The target is a YdhG-like domain-containing protein from Mucilaginibacter, possibly a single domain of it: MSAKKVKFETVDEYISAFPQTIRETLEKVRHTIQKTAPDALETISYQIPAFTYGRVMLYFAAYKNHYSLTIPHPGKVLETFKDELSVYDISKSTIRFPIDHPFPFDLLASISRFRMEECREK

The starting binder is a nanobody (VHH): QVKLEESGGGLVQAGGSLRLSCAASGSTSSISRMGWFRQAPGKEREFVADIFIVIGLTYYADSVKGRFTIYRDNYKNTVYLQMNSLKPEDTAVYYCNASLIGSRKQYWGQGTQVTVSS

Here is the predicted structure of the unmutated complex.
Amino acid sequence: MSAKKVKFETVDEYISAFPQTIRETLEKVRHTIQKTAPDALETISYQIPAFTYGRVMLYFAAYKNHYSLTIPHPGKVLETFKDELSVYDISKSTIRFPIDHPFPFDLLASISRFRMEECREK
Amino acid sequence: QVKLEESGGGLVQAGGSLRLSCAASGSTSSISRMGWFRQAPGKEREFVADIFIVIGLTYYADSVKGRFTIYRDNYKNTVYLQMNSLKPEDTAVYYCNASLIGSRKQYWGQGTQVTVSS
């Protein structure tokens, strides 16, 4: 059986599948987004955590060597935070944060606040 | 319910190698982690190695790092422990252990004896 058969129904289940240090970071990411976007709904989409408000606000996930934050189009997150994001690898709408560096929770809070406002303006 | 069956234990001379297998059966689609612990006579059970299934991360106790390798079969719910450069200090009963997503329950195998003679 491959790992692709594991199905997550909740963000709690998703996070529980990771080693302790990664779980701790994922919980802080989750908490940061919940605090900055209290009206957003937490769910699983594409088998990873997502927050929605009318549309998908963002996705977050952990992988072997990085965390990812995906901000679906349309939106201006990548343009608005260009300078702060210049040190990270970005492909399409996905920002990759190396696991071996401290996660930038203050930046996440700023991005989440901005993105929540974008989703609200619909 | 998950059942774990270890195999591959035995008697080997110091410097030798063994490969342990742990086959999981039952409700295996929820397994998030499999690993190995060992217990020598008169000692507490100690961690040996882990593999986290979703992302493929592996962890080792310092005492076995560089000598033991944990890996899994892509087609089966089977995890292996390749043990090289064995020492008498590696003599123990080796137990397979598994965790499920969303659960604090851990499942244990019956153990397989590894004896390393000098």

The site combines target helix residues, including Ser16 and Ala17, with loop residues Val6, Phe8, Phe18, Pro19 and Lys64 and strand residue Tyr63. All three nanobody binding loops, CDR1 to CDR3, reach the target. Substitutions are always in the binder, and numbering is sequential along each chain. All structures and outcomes here are computed predictions, not measurements.

## Mutant 1

Problem: How does Ile55Arg + Ile101His compare with the start?

Solution: Predicted binding is weaker, so the start remains the running best. Ile55 (CDR2) contacts target Phe18 and Tyr63, and Ile101 (CDR3) target Val6 and Phe8; the mutant cannot be placed reliably. Polar replacements may suit these hydrophobic patches poorly, but their effects are not separable.

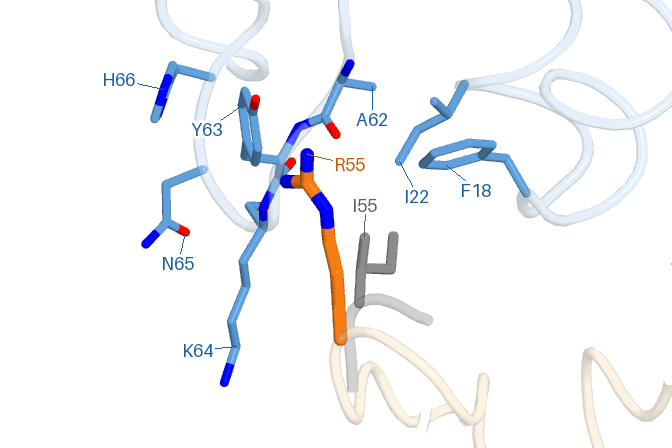
Ile55Arg overlaid on the earlier pose, old side chain gray and new orange, with target residues including Phe18 and Tyr63 in blue. Throughout, dashed lines are the polar contacts of just the one model drawn; only those that persist from model to model count as bonds in the text.

## Mutant 2

Problem: What does Phe52Pro do in CDR2?

Solution: It underperforms in silico. Phenylalanine lies against target Phe18 and Pro19, whereas proline yields no dependable pose, perhaps through lost aromatic surface or a distorted loop.

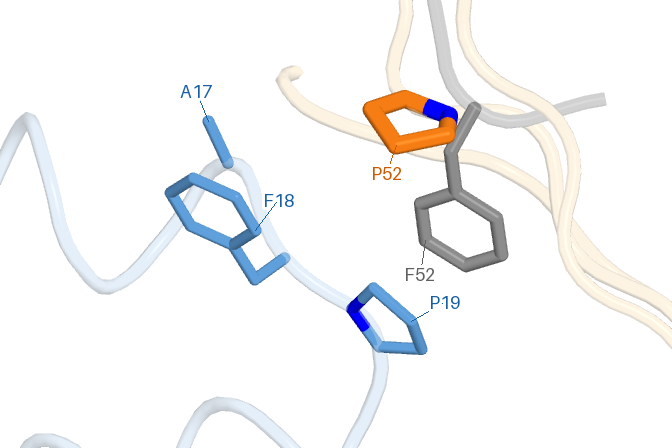
Phe52Pro beside target Ala17, Phe18 and Pro19.

## Mutant 3

Problem: How does Gly102Thr fare in CDR3?

Solution: It is predicted to diminish binding. Glycine's backbone hydrogen-bonds to target Ser16; with threonine, the binder's placement is uncertain. A branched side chain may crowd this spot.

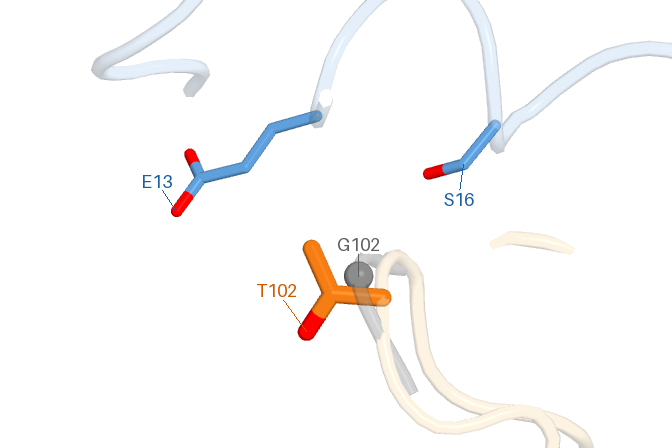
Gly102Thr beside target Glu13 and Ser16.

## Mutant 4

Problem: What follows from Phe52Trp?

Solution: The modelled interface improves, and this becomes the running best. Tryptophan keeps target Phe18 and Pro19 and adds Ala17, while binder Ile101 gains target Glu13. The larger ring probably covers this nonpolar patch more fully.

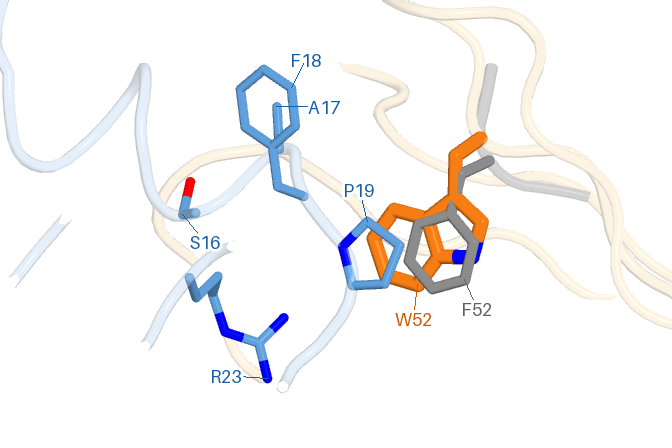
Phe52Trp with target Ala17, Phe18 and Pro19.

## Mutant 5

Problem: Does Ser99Lys in CDR3 matter?

Solution: Predicted binding is far weaker. Serine has no consistent target contact, yet the mutant lacks a trustworthy pose. The contacts do not explain this.

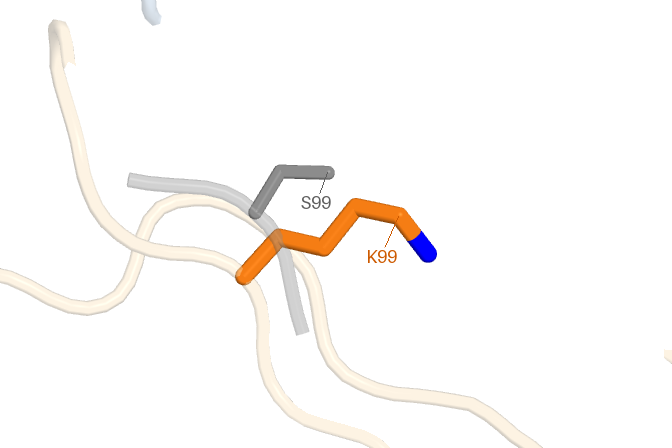
Ser99Lys, with no target residue close enough to draw.

## Mutant 6

Problem: What happens with Trp52Tyr + Ile55Leu?

Solution: The modelled interface deteriorates sharply. The original pair covers target Ala17, Phe18, Pro19 and Tyr63; the new pair leaves docking unresolved. Both substitutions are conservative, suggesting that shape matters, though either could be responsible.

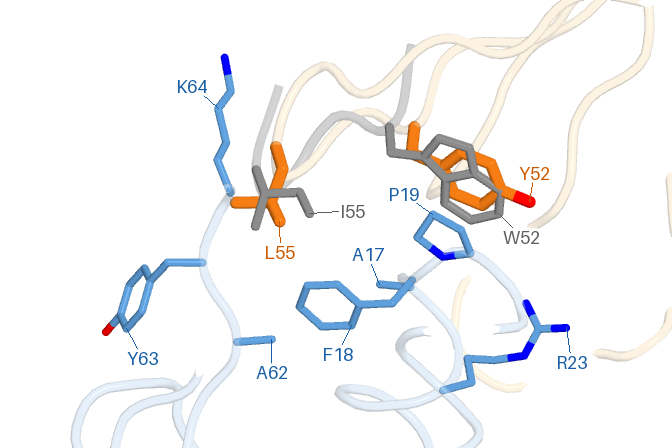
Trp52Tyr + Ile55Leu near target Phe18, Pro19 and Tyr63.

## Mutant 7

Problem: How does Leu57Gly affect CDR2?

Solution: It is predicted to diminish binding greatly. Leucine, initially against target Pro19, meets target Lys64 in the running best. Glycine gives no reliable placement, possibly because it removes that packing and loosens the loop.

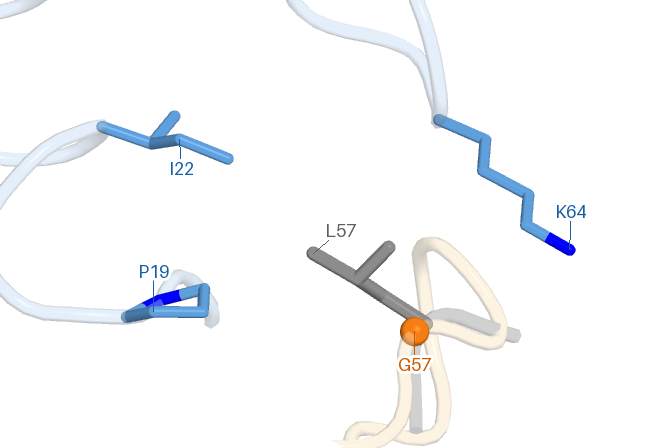
Leu57Gly with target Pro19, Ile22 and Lys64.

## Mutant 8

Problem: What is the effect of Ile101Met?

Solution: Predicted binding is weaker. Isoleucine nestles among target Val6, Phe8, Glu13 and Ala17, while methionine's contacts cannot be assigned confidently. A compact, branched side chain may fit better than a flexible one.

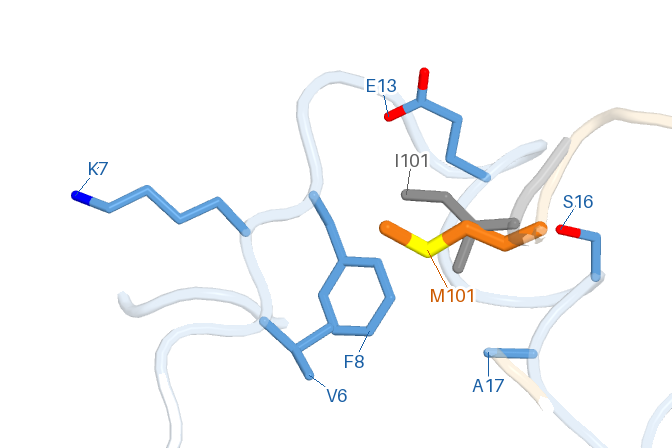
Ile101Met among target Val6, Phe8, Glu13 and Ala17.

## Mutant 9

Problem: How does Gly102Thr fare with binder Trp52 present?

Solution: It underperforms badly in silico. The backbone hydrogen bond to target Ser16 again gives way to an uncertain pose, consistent with limited room here.

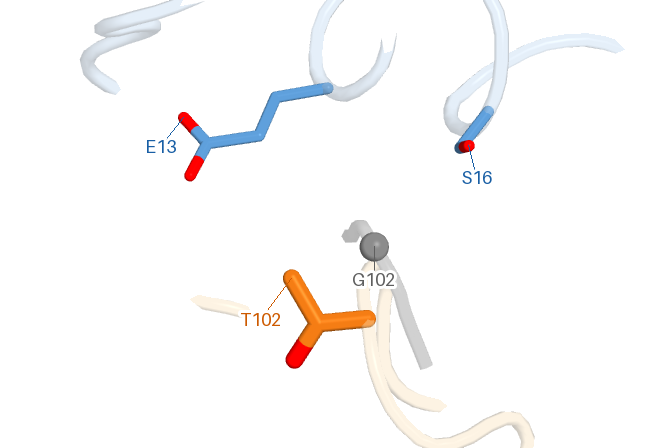
Gly102Thr near target Glu13 and Ser16.

## Mutant 10

Problem: What does Ile55Trp do?

Solution: Predicted binding is much weaker. Isoleucine fits against target Phe18 and Tyr63, but tryptophan produces no convincing complex. The bulk welcomed at binder position 52 seems excessive here.

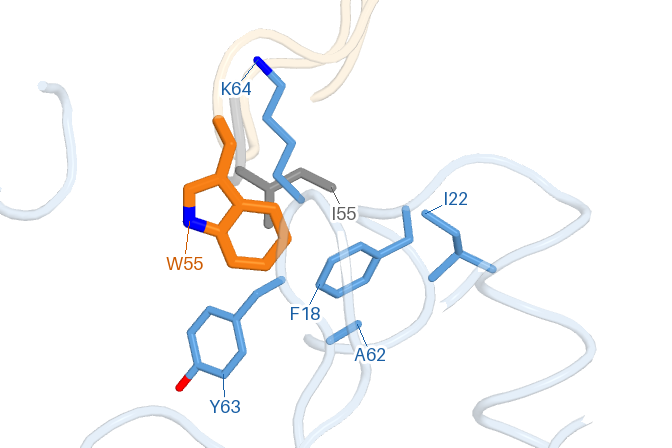
Ile55Trp beside target Phe18, Ile22 and Tyr63.

## Mutant 11

Problem: What comes of Ser29Lys in CDR1?

Solution: Predicted binding is about the same, and the substitution is not kept. Serine grazes target Lys5, Val6 and Lys7; lysine only brushes target Glu13, while binder Ser30 picks up target Val6. Position 29 appears peripheral.

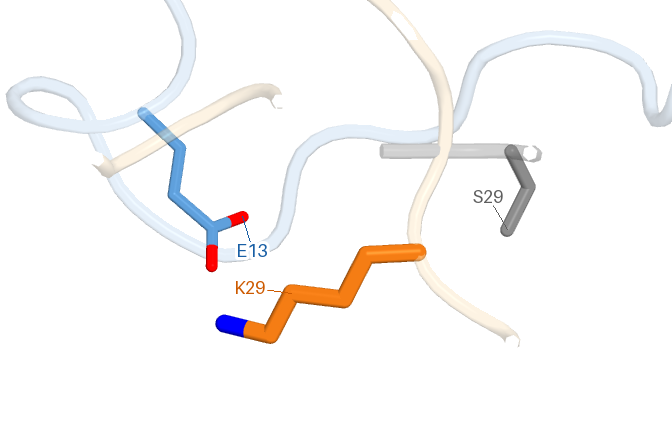
Ser29Lys near target Glu13, with the old binder overlaid on the new pose.

## Mutant 12

Problem: How does Gly56Asp + Arg104Thr compare?

Solution: It outperforms in silico and becomes the running best. Position 56 (CDR2) only skims target Lys64 before and after, and position 104 (CDR3) has no lasting contact either way. Contacts do not explain the gain; reduced positive charge might suit this lysine-rich site.

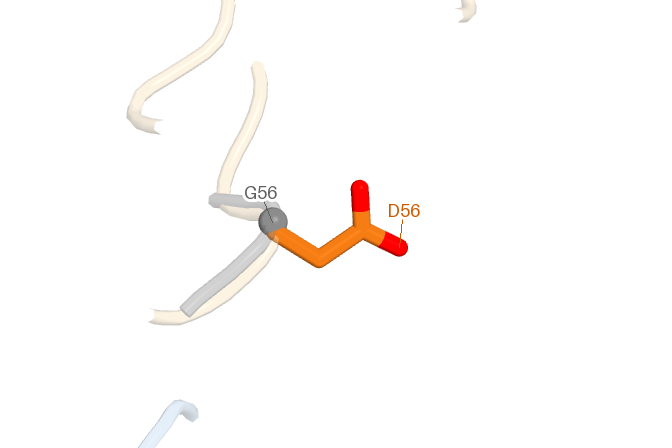
Gly56Asp, with no target residue close enough to draw.

## Mutant 13

Problem: What happens with Trp52Phe + Asp56Gly?

Solution: The modelled interface deteriorates. Binder positions 52 and 101 lose target Ala17, and position 56 its faint touch on target Lys64, although binder Ser29 gains target Lys4. This fits a preference for tryptophan without isolating aspartate's contribution.

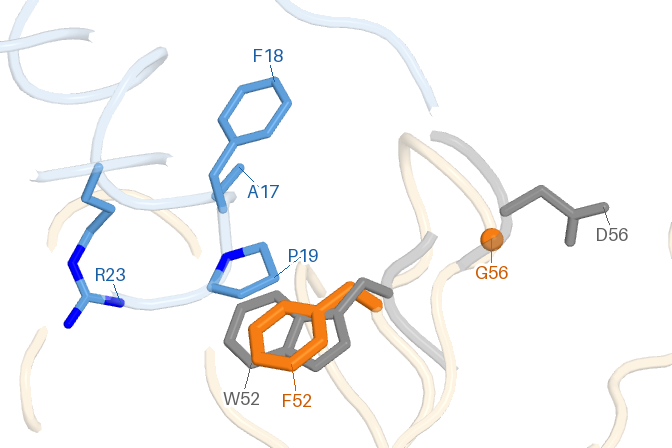
Trp52Phe + Asp56Gly with target Ala17, Phe18 and Pro19.

## Mutant 14

Problem: How does Ile55Tyr perform?

Solution: It is predicted to diminish binding severely. Isoleucine's contacts with target Phe18 and Tyr63 give way to an unsettled pose. As with tryptophan, the ring is probably too large.

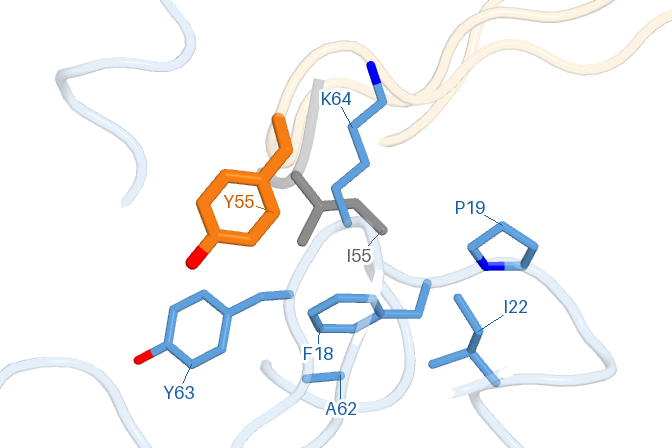
Ile55Tyr beside target Phe18, Ile22 and Tyr63.

## Mutant 15

Problem: What follows from Tyr59His + Gly102Ala?

Solution: Predicted binding is essentially unchanged, so the running best stays. Histidine in CDR2 retains tyrosine's contact with target Pro19, which binder Leu57 now also reaches. Alanine keeps the backbone hydrogen bond to target Ser16, suggesting that a methyl group fits where threonine does not.

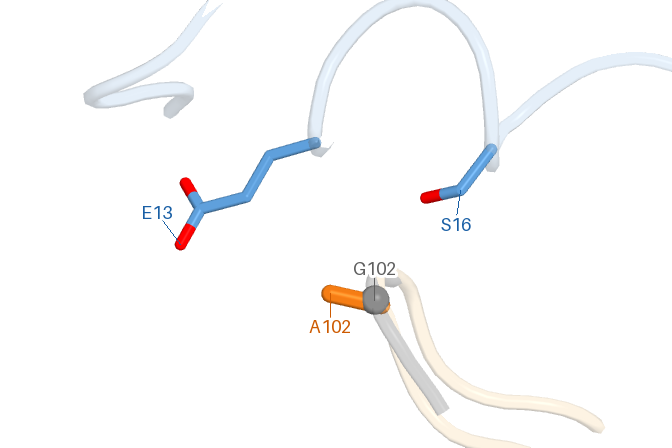
Gly102Ala beside target Glu13 and Ser16.

## Mutant 16

Problem: What does Ser32Leu do in CDR1?

Solution: The modelled interface deteriorates greatly. Serine rests against target Ala17, and with leucine no credible arrangement emerges. The gap may admit only a small residue.

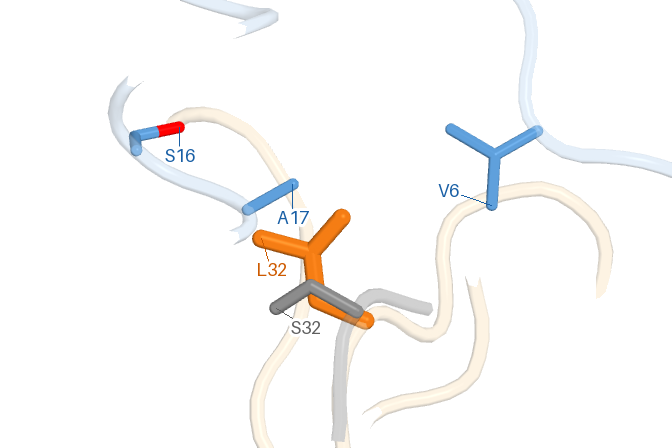
Ser32Leu with target Val6, Ser16 and Ala17.

## Mutant 17

Problem: How does Ser30Arg fare in CDR1?

Solution: It is predicted to boost binding and becomes the running best. Serine has no stable target partner, whereas arginine forms a salt bridge with target Glu13. Its reach and positive charge probably account for the gain.

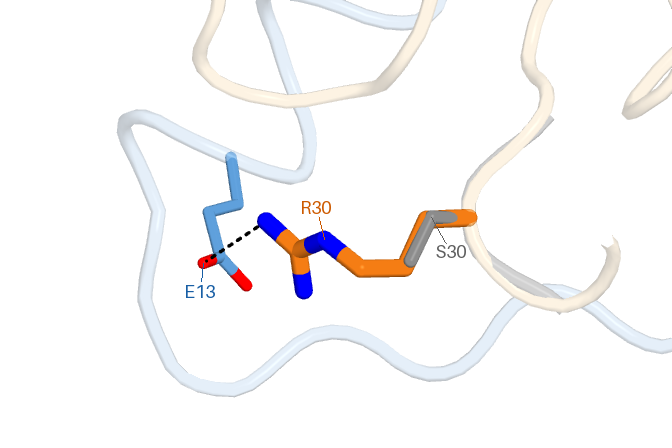
Ser30Arg beside target Glu13.

## What the predictions favor

The overall best design carries Ser30Arg + Phe52Trp + Gly56Asp + Arg104Thr: QVKLEESGGGLVQAGGSLRLSCAASGSTSRISRMGWFRQAPGKEREFVADIWIVIDLTYYADSVKGRFTIYRDNYKNTVYLQMNSLKPEDTAVYYCNASLIGSTKQYWGQGTQVTVSS

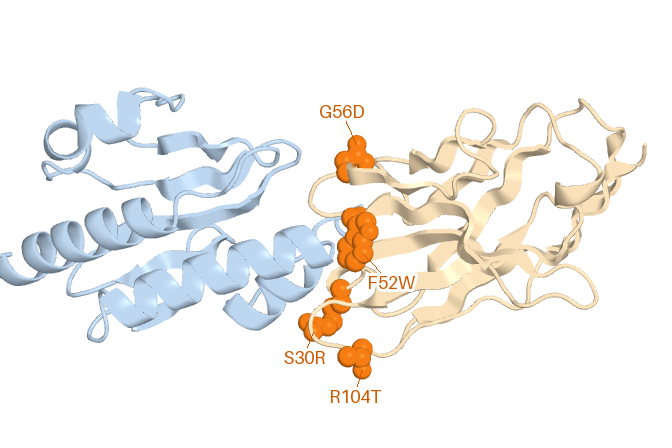
The final complex, target pale blue and binder pale orange, with side chains that differ from the start as orange spheres.

This design far outperforms the start in silico, with moderate confidence in its modelled interface.

The predictions favor a closely fitted hydrophobic core. That means a broad aromatic, Trp52, over target Ala17, Phe18 and Pro19, and compact, branched isoleucines at binder position 55, against target Phe18 and Tyr63, and position 101, against target Val6 and Phe8. Binder Val54, Leu57 and Tyr59 add surrounding contacts, with histidine apparently tolerated at 59.

Around that core, they favor a long, positive side chain at binder position 30 for target Glu13, and small residues at 32 and 102, preserving the latter's backbone bond to target Ser16. Binder Asp56 and Thr104 are supported only as a pair.

They disfavor aromatics at binder position 55, proline at 52, glycine at 57, methionine at 101, threonine at 102, leucine at 32 and lysine at 99. Against this target, added bulk appears to pay only where there is room and a matching partner.